# Substitutions at the interface between a nanobody and a HlyU family regulator

The starting design was a 122-residue nanobody that sat against the strands and adjoining loops of its target, a HlyU family transcriptional regulator from Reinekea sp.

Target sequence, possibly a single domain of the protein: MFGWLTKMKTKTPKMPVYEWTEYKGYRICAAPTAEGSQYRVGGIIEKDGEILRSHTFIRADVMPSATEASAISLSKARLMVDQLGDRVFSE

Starting nanobody: EVQLQASGGGLVQAGGSLRLSCAASGSTSKPIVMAWYRQSPGKERELVAKSFPEVTSYADSVKGRFTISNDAAKNTVDLQMNSLKPEDTAVYYCNALYLLKDDSDGKLKSVWGQGTQVTVSS

Predicted structure:
């Protein structure tokens, strides 16, 4: 009786910040980076095609929570898609 | 002076498996992103798999067959390649992206390893 219930008592907190979201034919993901007790804004923008196109961005912004950093990261990713489109993959 | 060392390439028959490893050496901070690319003669280098903390992505042509993973004990990024096809024949390169400390806003330094040849015979 005990064995099957013990796994339900220790749930690890989830970080939904690392989920892919579709946006205007791209997919974007918040990927904030832990720096001590703060989180640096950053993320990924991708587009499928004949080859996978992928762009990683990092910003100077740091936030005290991963949730807050993720919201800002997604907002910046959406803005980059809106302003640049496929040019986001140009280097 | 970060250096990336890729290993594990070779000749394998179609349907076979190989495991590539990429080790970073030198006095550095940890990379933000590790990735594997491949290039066939006369073609553009293409992204195969990309690994971030808690996030991975794959080219459609390798989904379900290849798995990128970080091995913290070995400090490597590995690419497990299963169900290999002749179309997977290429030079495979590992790549790491580092945050530049002098200018952190949008600036990443890209470091490349030497390629390792993977040849899949039919």

All structures and effects on binding were predicted by computation, with nothing measured at the bench. Residues are numbered sequentially along each chain, without an antibody scheme.

In the binder's CDR2, K50 hydrogen-bonded to target S54 and T56, and S57 to target E46. In the same loop, F52 lay against target I44, E54 against target Y18, and V55 against target Y18, W20 and C29. From CDR1, I32 and V33 rested on target I58 and T56, respectively. CDR3 placed L99 on target R40 and I58 and L108 on target T56 and I58, while its G106 shared a backbone hydrogen bond with target I58.

The binder's framework residues E46 and L47 met target I51 and L52, respectively. Like charges lay close together where binder D60 approached target D48 and binder K63 approached target R27.

## F52→I

The CDR2 substitution F52→I left predicted binding essentially unchanged. Isoleucine packed against target I44 as phenylalanine had, although binder L108 lost its contact with target T56. A branched aliphatic side chain apparently served this hydrophobic spot as well as a ring. The starting design remained the parent, the design on which the next variant was built.

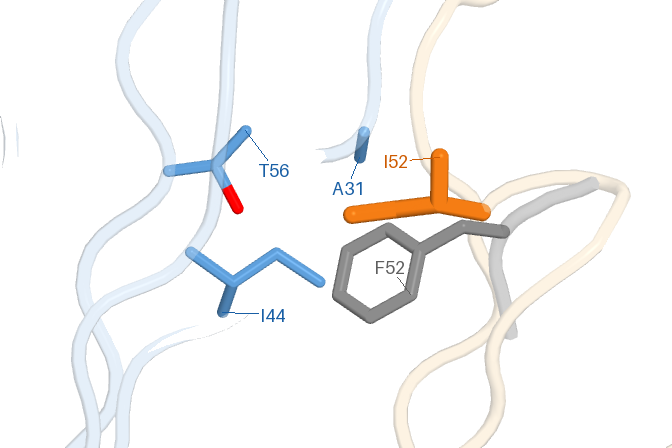
Binder F52→I beside target A31, I44 and T56, with the old side chain in gray, the new one in orange and target residues in blue. Only one of the repeated predictions is pictured each time, with dashes for its possible hydrogen bonds; only those that persist from model to model count as bonds in the text.

## E54→H

With E54→H in CDR2, predicted binding improved. Both side chains lay against target Y18, while binder V55 gave up its own contact with that tyrosine. A flat, largely neutral imidazole may be a better partner for an aromatic ring than a carboxylate is. This variant became the parent.

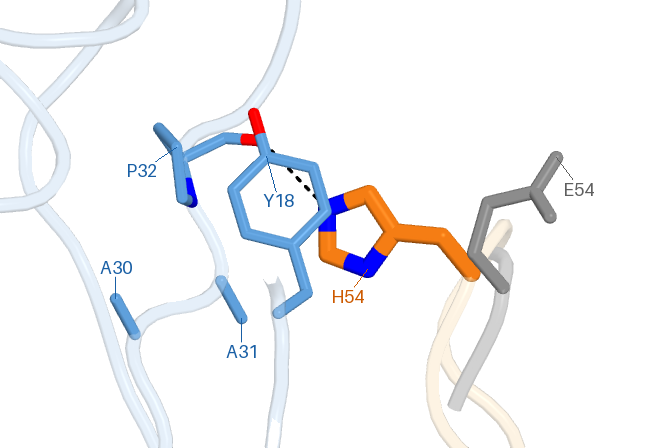
Binder E54→H with target Y18, A30, A31 and P32.

## L99→F

In CDR3, L99→F was predicted to be harmless but no help. Phenylalanine met the same target residues as leucine, R40 and I58, so the extra bulk found no new partner. The leucine was kept.

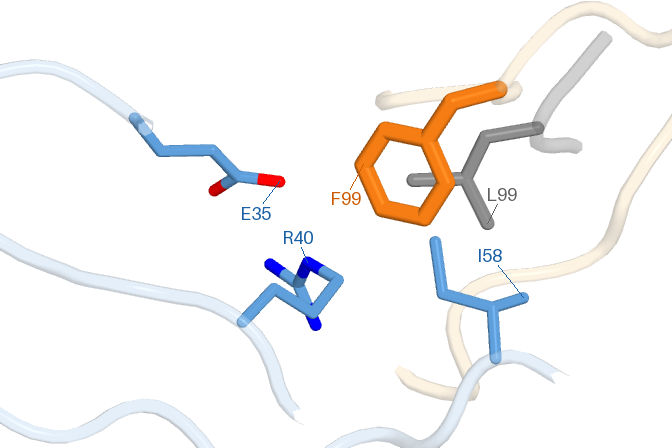
Binder L99→F near target E35, R40 and I58.

## K50→H and H54→V

Combining K50→H and H54→V in CDR2 reduced predicted binding. The long lysine had hydrogen-bonded to target S54 and T56, whereas the shorter histidine bonded to target E46. Valine at binder position 54 still touched target Y18, but binder V33 came away from target T56. Losing the lysine's bonds was a plausible cost, though it could not be separated from the loss of the ring at position 54.

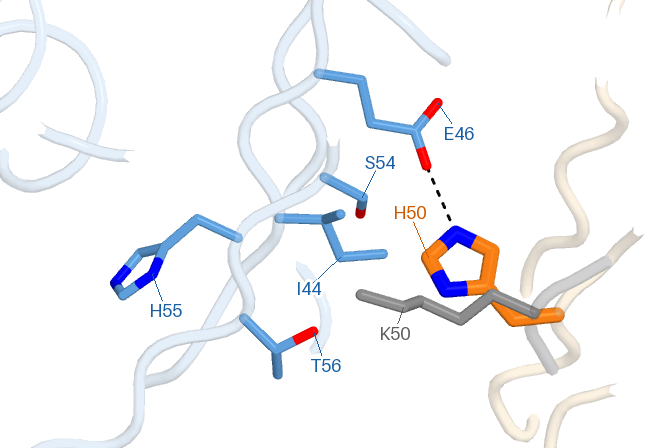
Binder K50→H among target I44, E46, S54, H55 and T56.

## G106→D

G106→D in CDR3 was predicted to be harmful. In this parent the glycine only grazed target I58 and R59. Aspartate packed against R59 and formed a salt bridge with it, and binder V55 regained target Y18. These gains did not explain the result. The cost of stripping water from a carboxylate, or of losing glycine's backbone freedom, may have outweighed them.

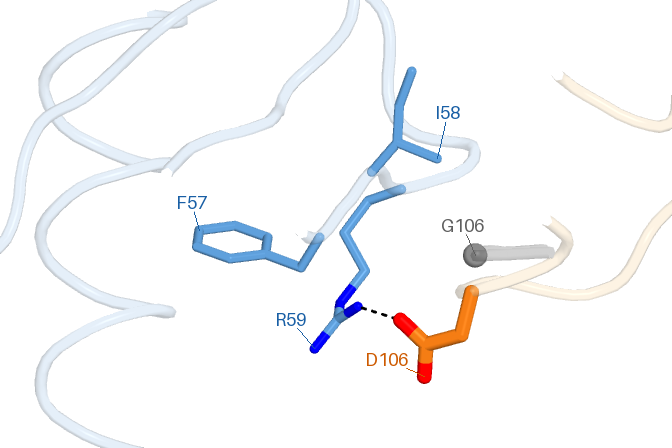
Binder G106→D alongside target F57, I58 and R59.

## G106→F

Predicted binding was also reduced by G106→F. The ring spread over target R40, R59 and A60, well beyond glycine's reach, while binder L99 lost its contact with R40. The two binder side chains may have competed for that arginine. Since aspartate had fared poorly too, this parent's loop may also have preferred glycine's flexibility.

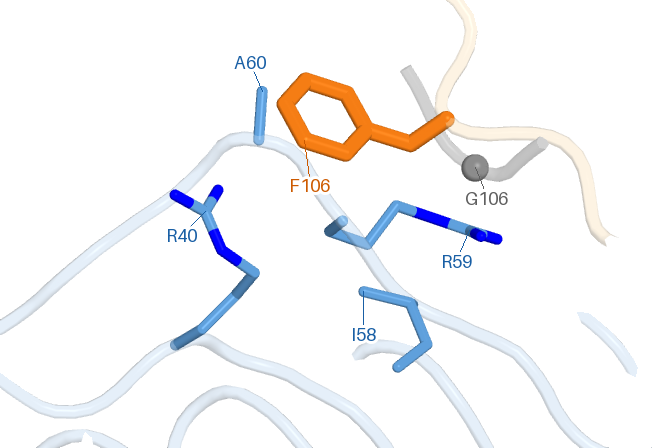
Binder G106→F with target R40, I58, R59 and A60.

## H54→G

Removing a CDR2 side chain through H54→G reduced predicted binding. Glycine scarcely reached target Y18, and the return of binder V55 to that tyosine did not make up the difference. Together with E54→H, this suggested that the histidine ring made a contribution of its own, beyond removing a negative charge.

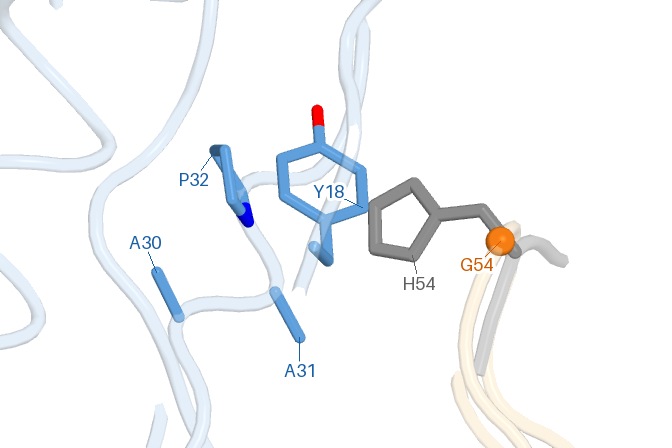
Binder H54→G beside target Y18, A30, A31 and P32.

## S57→T and D105→E

Two conservative substitutions, S57→T in CDR2 and D105→E in CDR3, were together predicted to be harmful. Threonine kept the hydrogen bond to target E46 and packed against that residue, but lacked serine's contact with target W20. Binder D105 had only brushed target I58, R59 and A60, and glutamate brushed A60 alone. Threonine's extra methyl may have fitted poorly between W20 and E46, although neither substitution was tested alone.

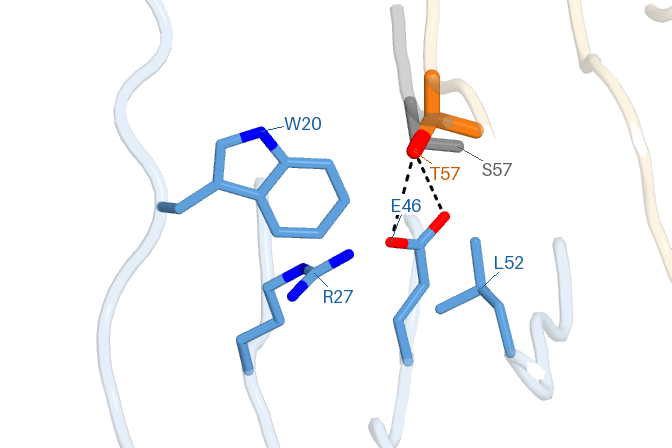
Binder S57→T amid target W20, R27, E46 and L52.

## L108→Y

The CDR3 variant L108→Y showed reduced predicted binding. Leucine had spanned target T56 and I58. Tyrosine held only I58, and binder V33 lost T56 as well. The long, rigid phenol probably matched this stretch of strand less well than a compact aliphatic group did.

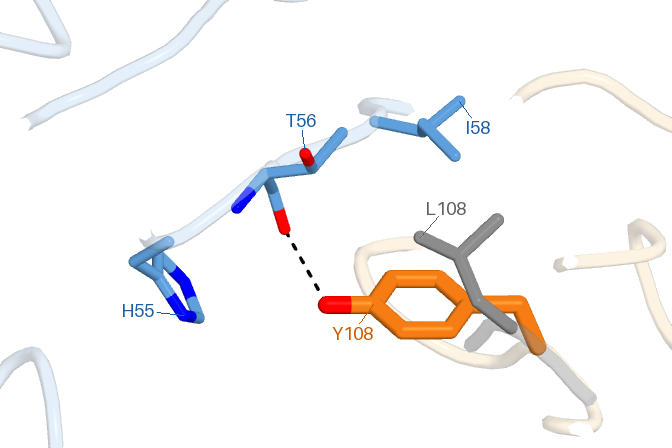
Binder L108→Y next to target H55, T56 and I58.

## L99→D

Putting an acid into CDR3 with L99→D reduced predicted binding. Aspartate still touched target I58, but it lost leucine's packing against target R40 and formed no salt bridge in its place. It also sat near target E35, so charge repulsion and a smaller hydrophobic surface were both likely costs.

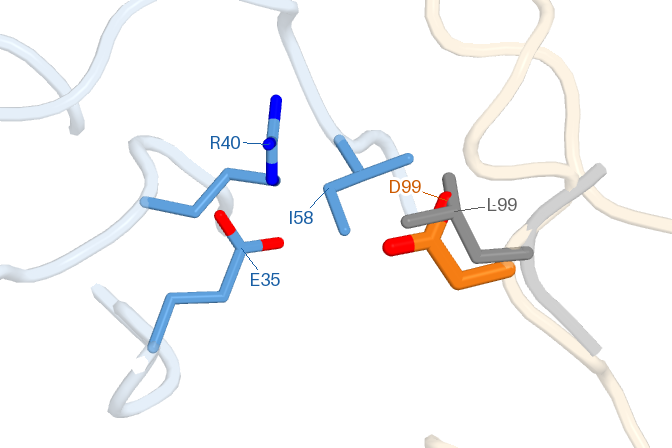
Binder L99→D with target E35, R40 and I58.

## S57→Y and L97→Q

Predicted binding was greatly reduced when S57→Y in CDR2 was paired with L97→Q in CDR3. In the parent, the serine touched target W20 and hydrogen-bonded to target E46, while the leucine hardly reached target T56. The variant could not be placed reliably on the target, so its contacts were unknown. Crowding by a tyrosine in a serine-sized space was one possibility, but the glutamine may have contributed.

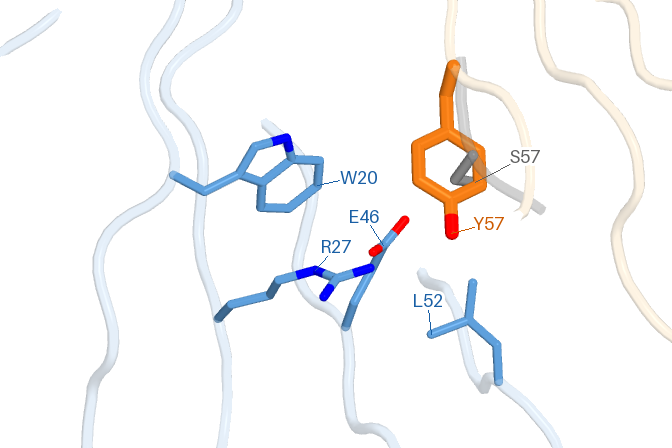
Binder S57→Y shown with target W20, R27, E46 and L52.

## D105→N and L108→P

The CDR3 pair D105→N and L108→P left predicted binding about the same, and was not carried forward. Asparagine made no persistent contact where aspartate had made only glancing ones. Proline kept target I58, but target T56 lost its contacts with both binder position 108 and binder V33. The same losses had accompanied L108→Y, so they were unlikely to be the whole explanation for that variant.

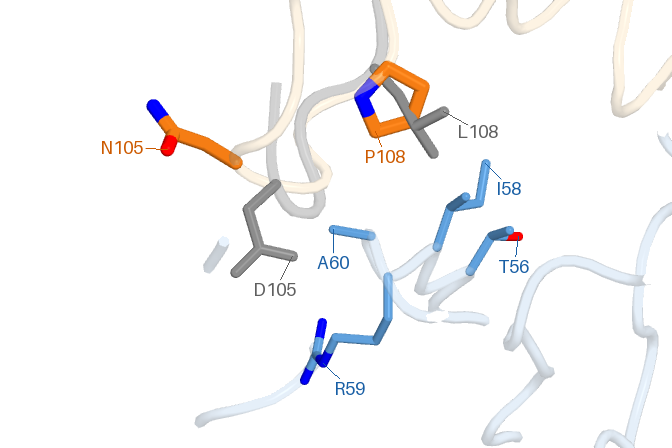
Binder L108→P and D105→N near target T56, I58, R59 and A60.

## L108→F

On its own, L108→F was predicted to be harmful. Phenylalanine retained both of leucine's target partners, T56 and I58, so the contacts offered no explanation. With both aromatics disfavored and proline tolerated in a pair, size or shape seemed to matter most at this CDR3 position.

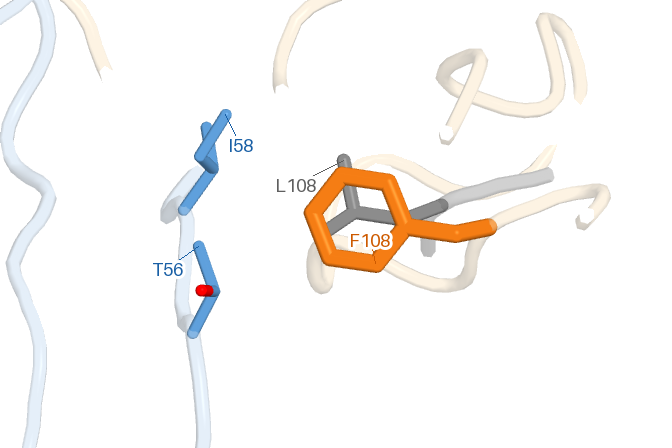
Binder L108→F beside target T56 and I58.

## V55→W

A large reduction in predicted binding followed V55→W in CDR2. Valine had nestled among target W20, C29 and I44, whereas the tryptophan variant gave no trustworthy model of the complex. The simplest inference was that this hydrophobic patch had room for a small branched side chain but not for an indole.

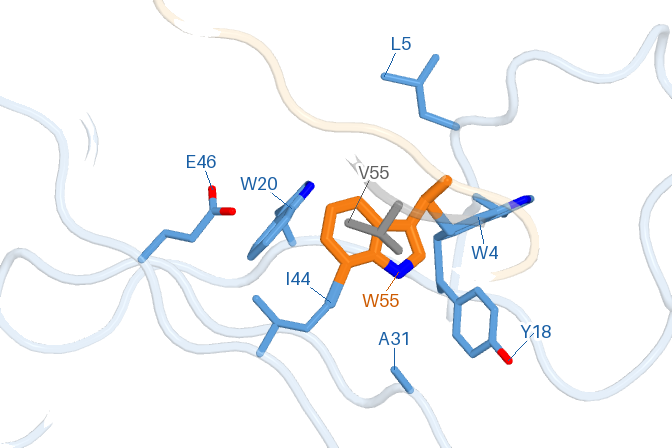
Binder V55→W with target residues including Y18, W20, A31, I44 and E46.

## L97→W

L97→W in CDR3 reduced predicted binding. Leucine had only skimmed target T56, and tryptophan, despite its size, found no lasting contact. So small a change at the interface left the outcome unexplained, though the bulky ring may have disturbed the loop itself.

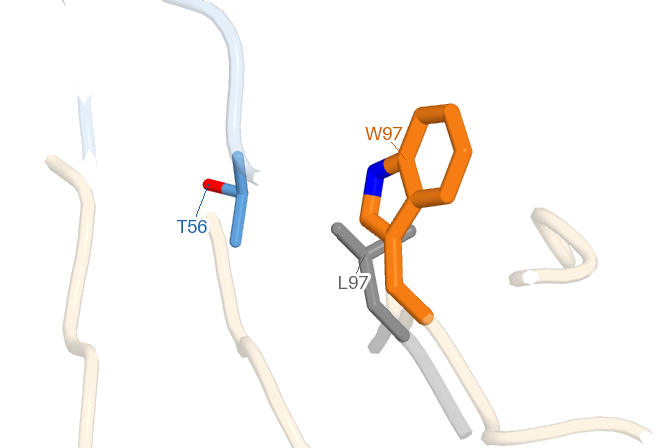
Binder L97→W and target T56.

## V33→Y and S57→F

Together, V33→Y in CDR1 and S57→F in CDR2 were predicted to be very harmful. The valine had rested on target T56 and the serine had engaged target W20 and E46, but no dependable placement emerged for the variant. Both substitutions added bulk at existing contacts, and phenylalanine had no hydroxyl to offer E46. The result echoed the S57→Y pair, although in each case a second substitution could have shared the blame.

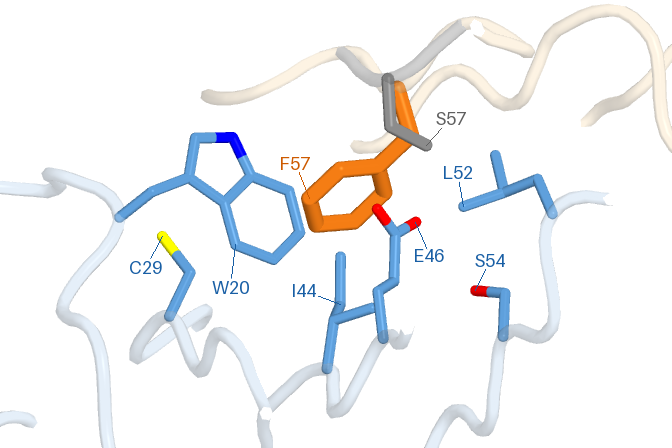
Binder S57→F, with the variant laid onto the parent's pose, near target W20, C29, I44, E46, L52 and S54.

## P53→N

The CDR2 substitution P53→N improved predicted binding. Proline had made no consistent contact with the target. Asparagine hydrogen-bonded to the backbone of target A31 and P32 and to target T33, and packed against A31 and T33. Elsewhere, binder F52 picked up target G43 and binder L99 lost target R40.

An amide can both donate and accept hydrogen bonds, which probably let it satisfy exposed polar groups that proline's ring could not. This variant, carrying E54→H and P53→N, became the parent.

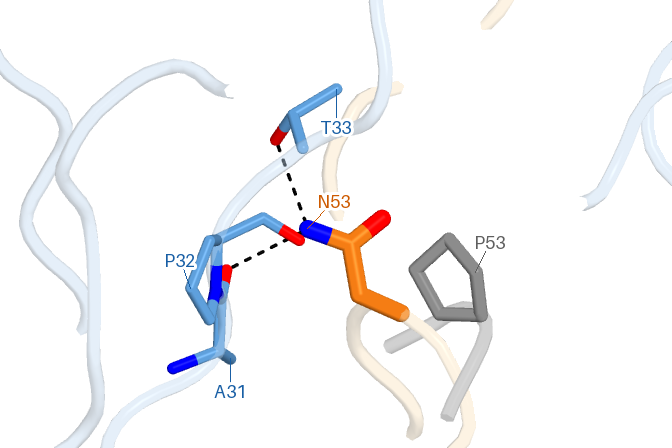
Binder P53→N, with the old binder laid onto the new pose, beside target A31, P32 and T33.

## L97→E and G106→F

In CDR3, L97→E together with G106→F was predicted to be helpful. Glutamate made no stable contact where leucine had grazed target T56. Phenylalanine replaced glycine's faint contacts with packing across target R40, I58, R59 and A60. Binder V55 also gained target A31, and binder L108 gained target T56.

Arginine side chains offer flat and aliphatic surfaces that can suit a ring, yet G106→F alone had been predicted to be harmful in the earlier parent. Binder L99 had now already left target R40, perhaps freeing room for the ring, or the glutamate may have acted indirectly. The pair did not distinguish these explanations, and both substitutions were kept.

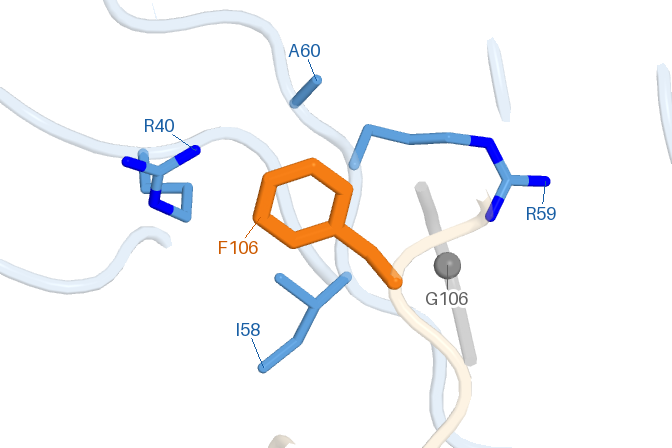
Binder G106→F among target R40, I58, R59 and A60.

## The design with P53→N, E54→H, L97→E and G106→F

The best design overall carried these four substitutions: EVQLQASGGGLVQAGGSLRLSCAASGSTSKPIVMAWYRQSPGKERELVAKSFNHVTSYADSVKGRFTISNDAAKNTVDLQMNSLKPEDTAVYYCNAEYLLKDDSDFKLKSVWGQGTQVTVSS

Its predicted binding was greatly improved over the start, and its interface was modelled with confidence. Binder F52 now lay across target A31, G43, I44, T56 and I58, and binder V55 across target Y18, W20, C29, A31 and I44. Binder T56 made a backbone hydrogen bond to target W20. Binder H54 and L99 were no longer among the main contacts, and both like-charge pairings of the framework remained, untested.

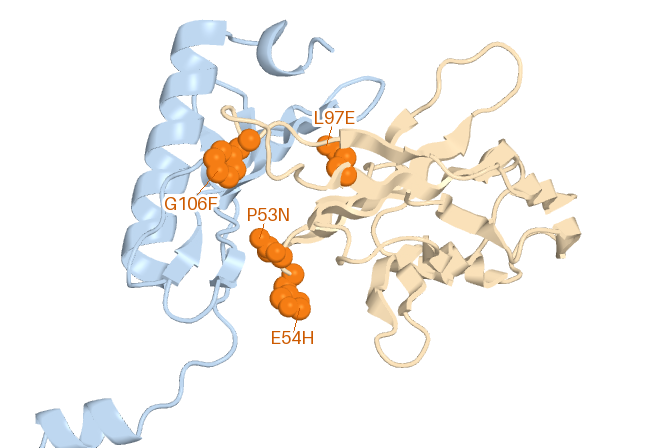
The whole final complex, with the target in pale blue, the binder in pale orange and the side chains that differ from the start as orange spheres.

## What this target wants from a binder

The predictions favored a closely fitted CDR2 that mixed hydrogen bonds with hydrophobic packing. On the polar side, that meant binder K50 reaching target S54 and T56, an asparagine at binder position 53 for target A31 to T33, and a small serine at binder position 57 between target W20 and E46. On the hydrophobic side, it meant phenylalanine at binder position 52 over target I44, where isoleucine also served in the starting design, and a compact valine at binder position 55. Histidine was preferred to glutamate or glycine at binder position 54, near target Y18.

Around target T56 and I58, the predictions favored aliphatic cover from binder I32, V33 and L108. A phenylalanine at binder position 106 extended that cover to target R40, R59 and A60, but was favored only in the company of P53→N and L97→E.

They argued against tryptophan at binder position 55 or 97, aromatics at 108, and aspartate at 99 or 106, even where it formed a salt bridge. On the weaker evidence of paired substitutions, they also discouraged replacing binder K50 or enlarging binder V33 and S57. Overall, they favored keeping compact side chains where these already fitted, and seeking new contacts from positions that had made few.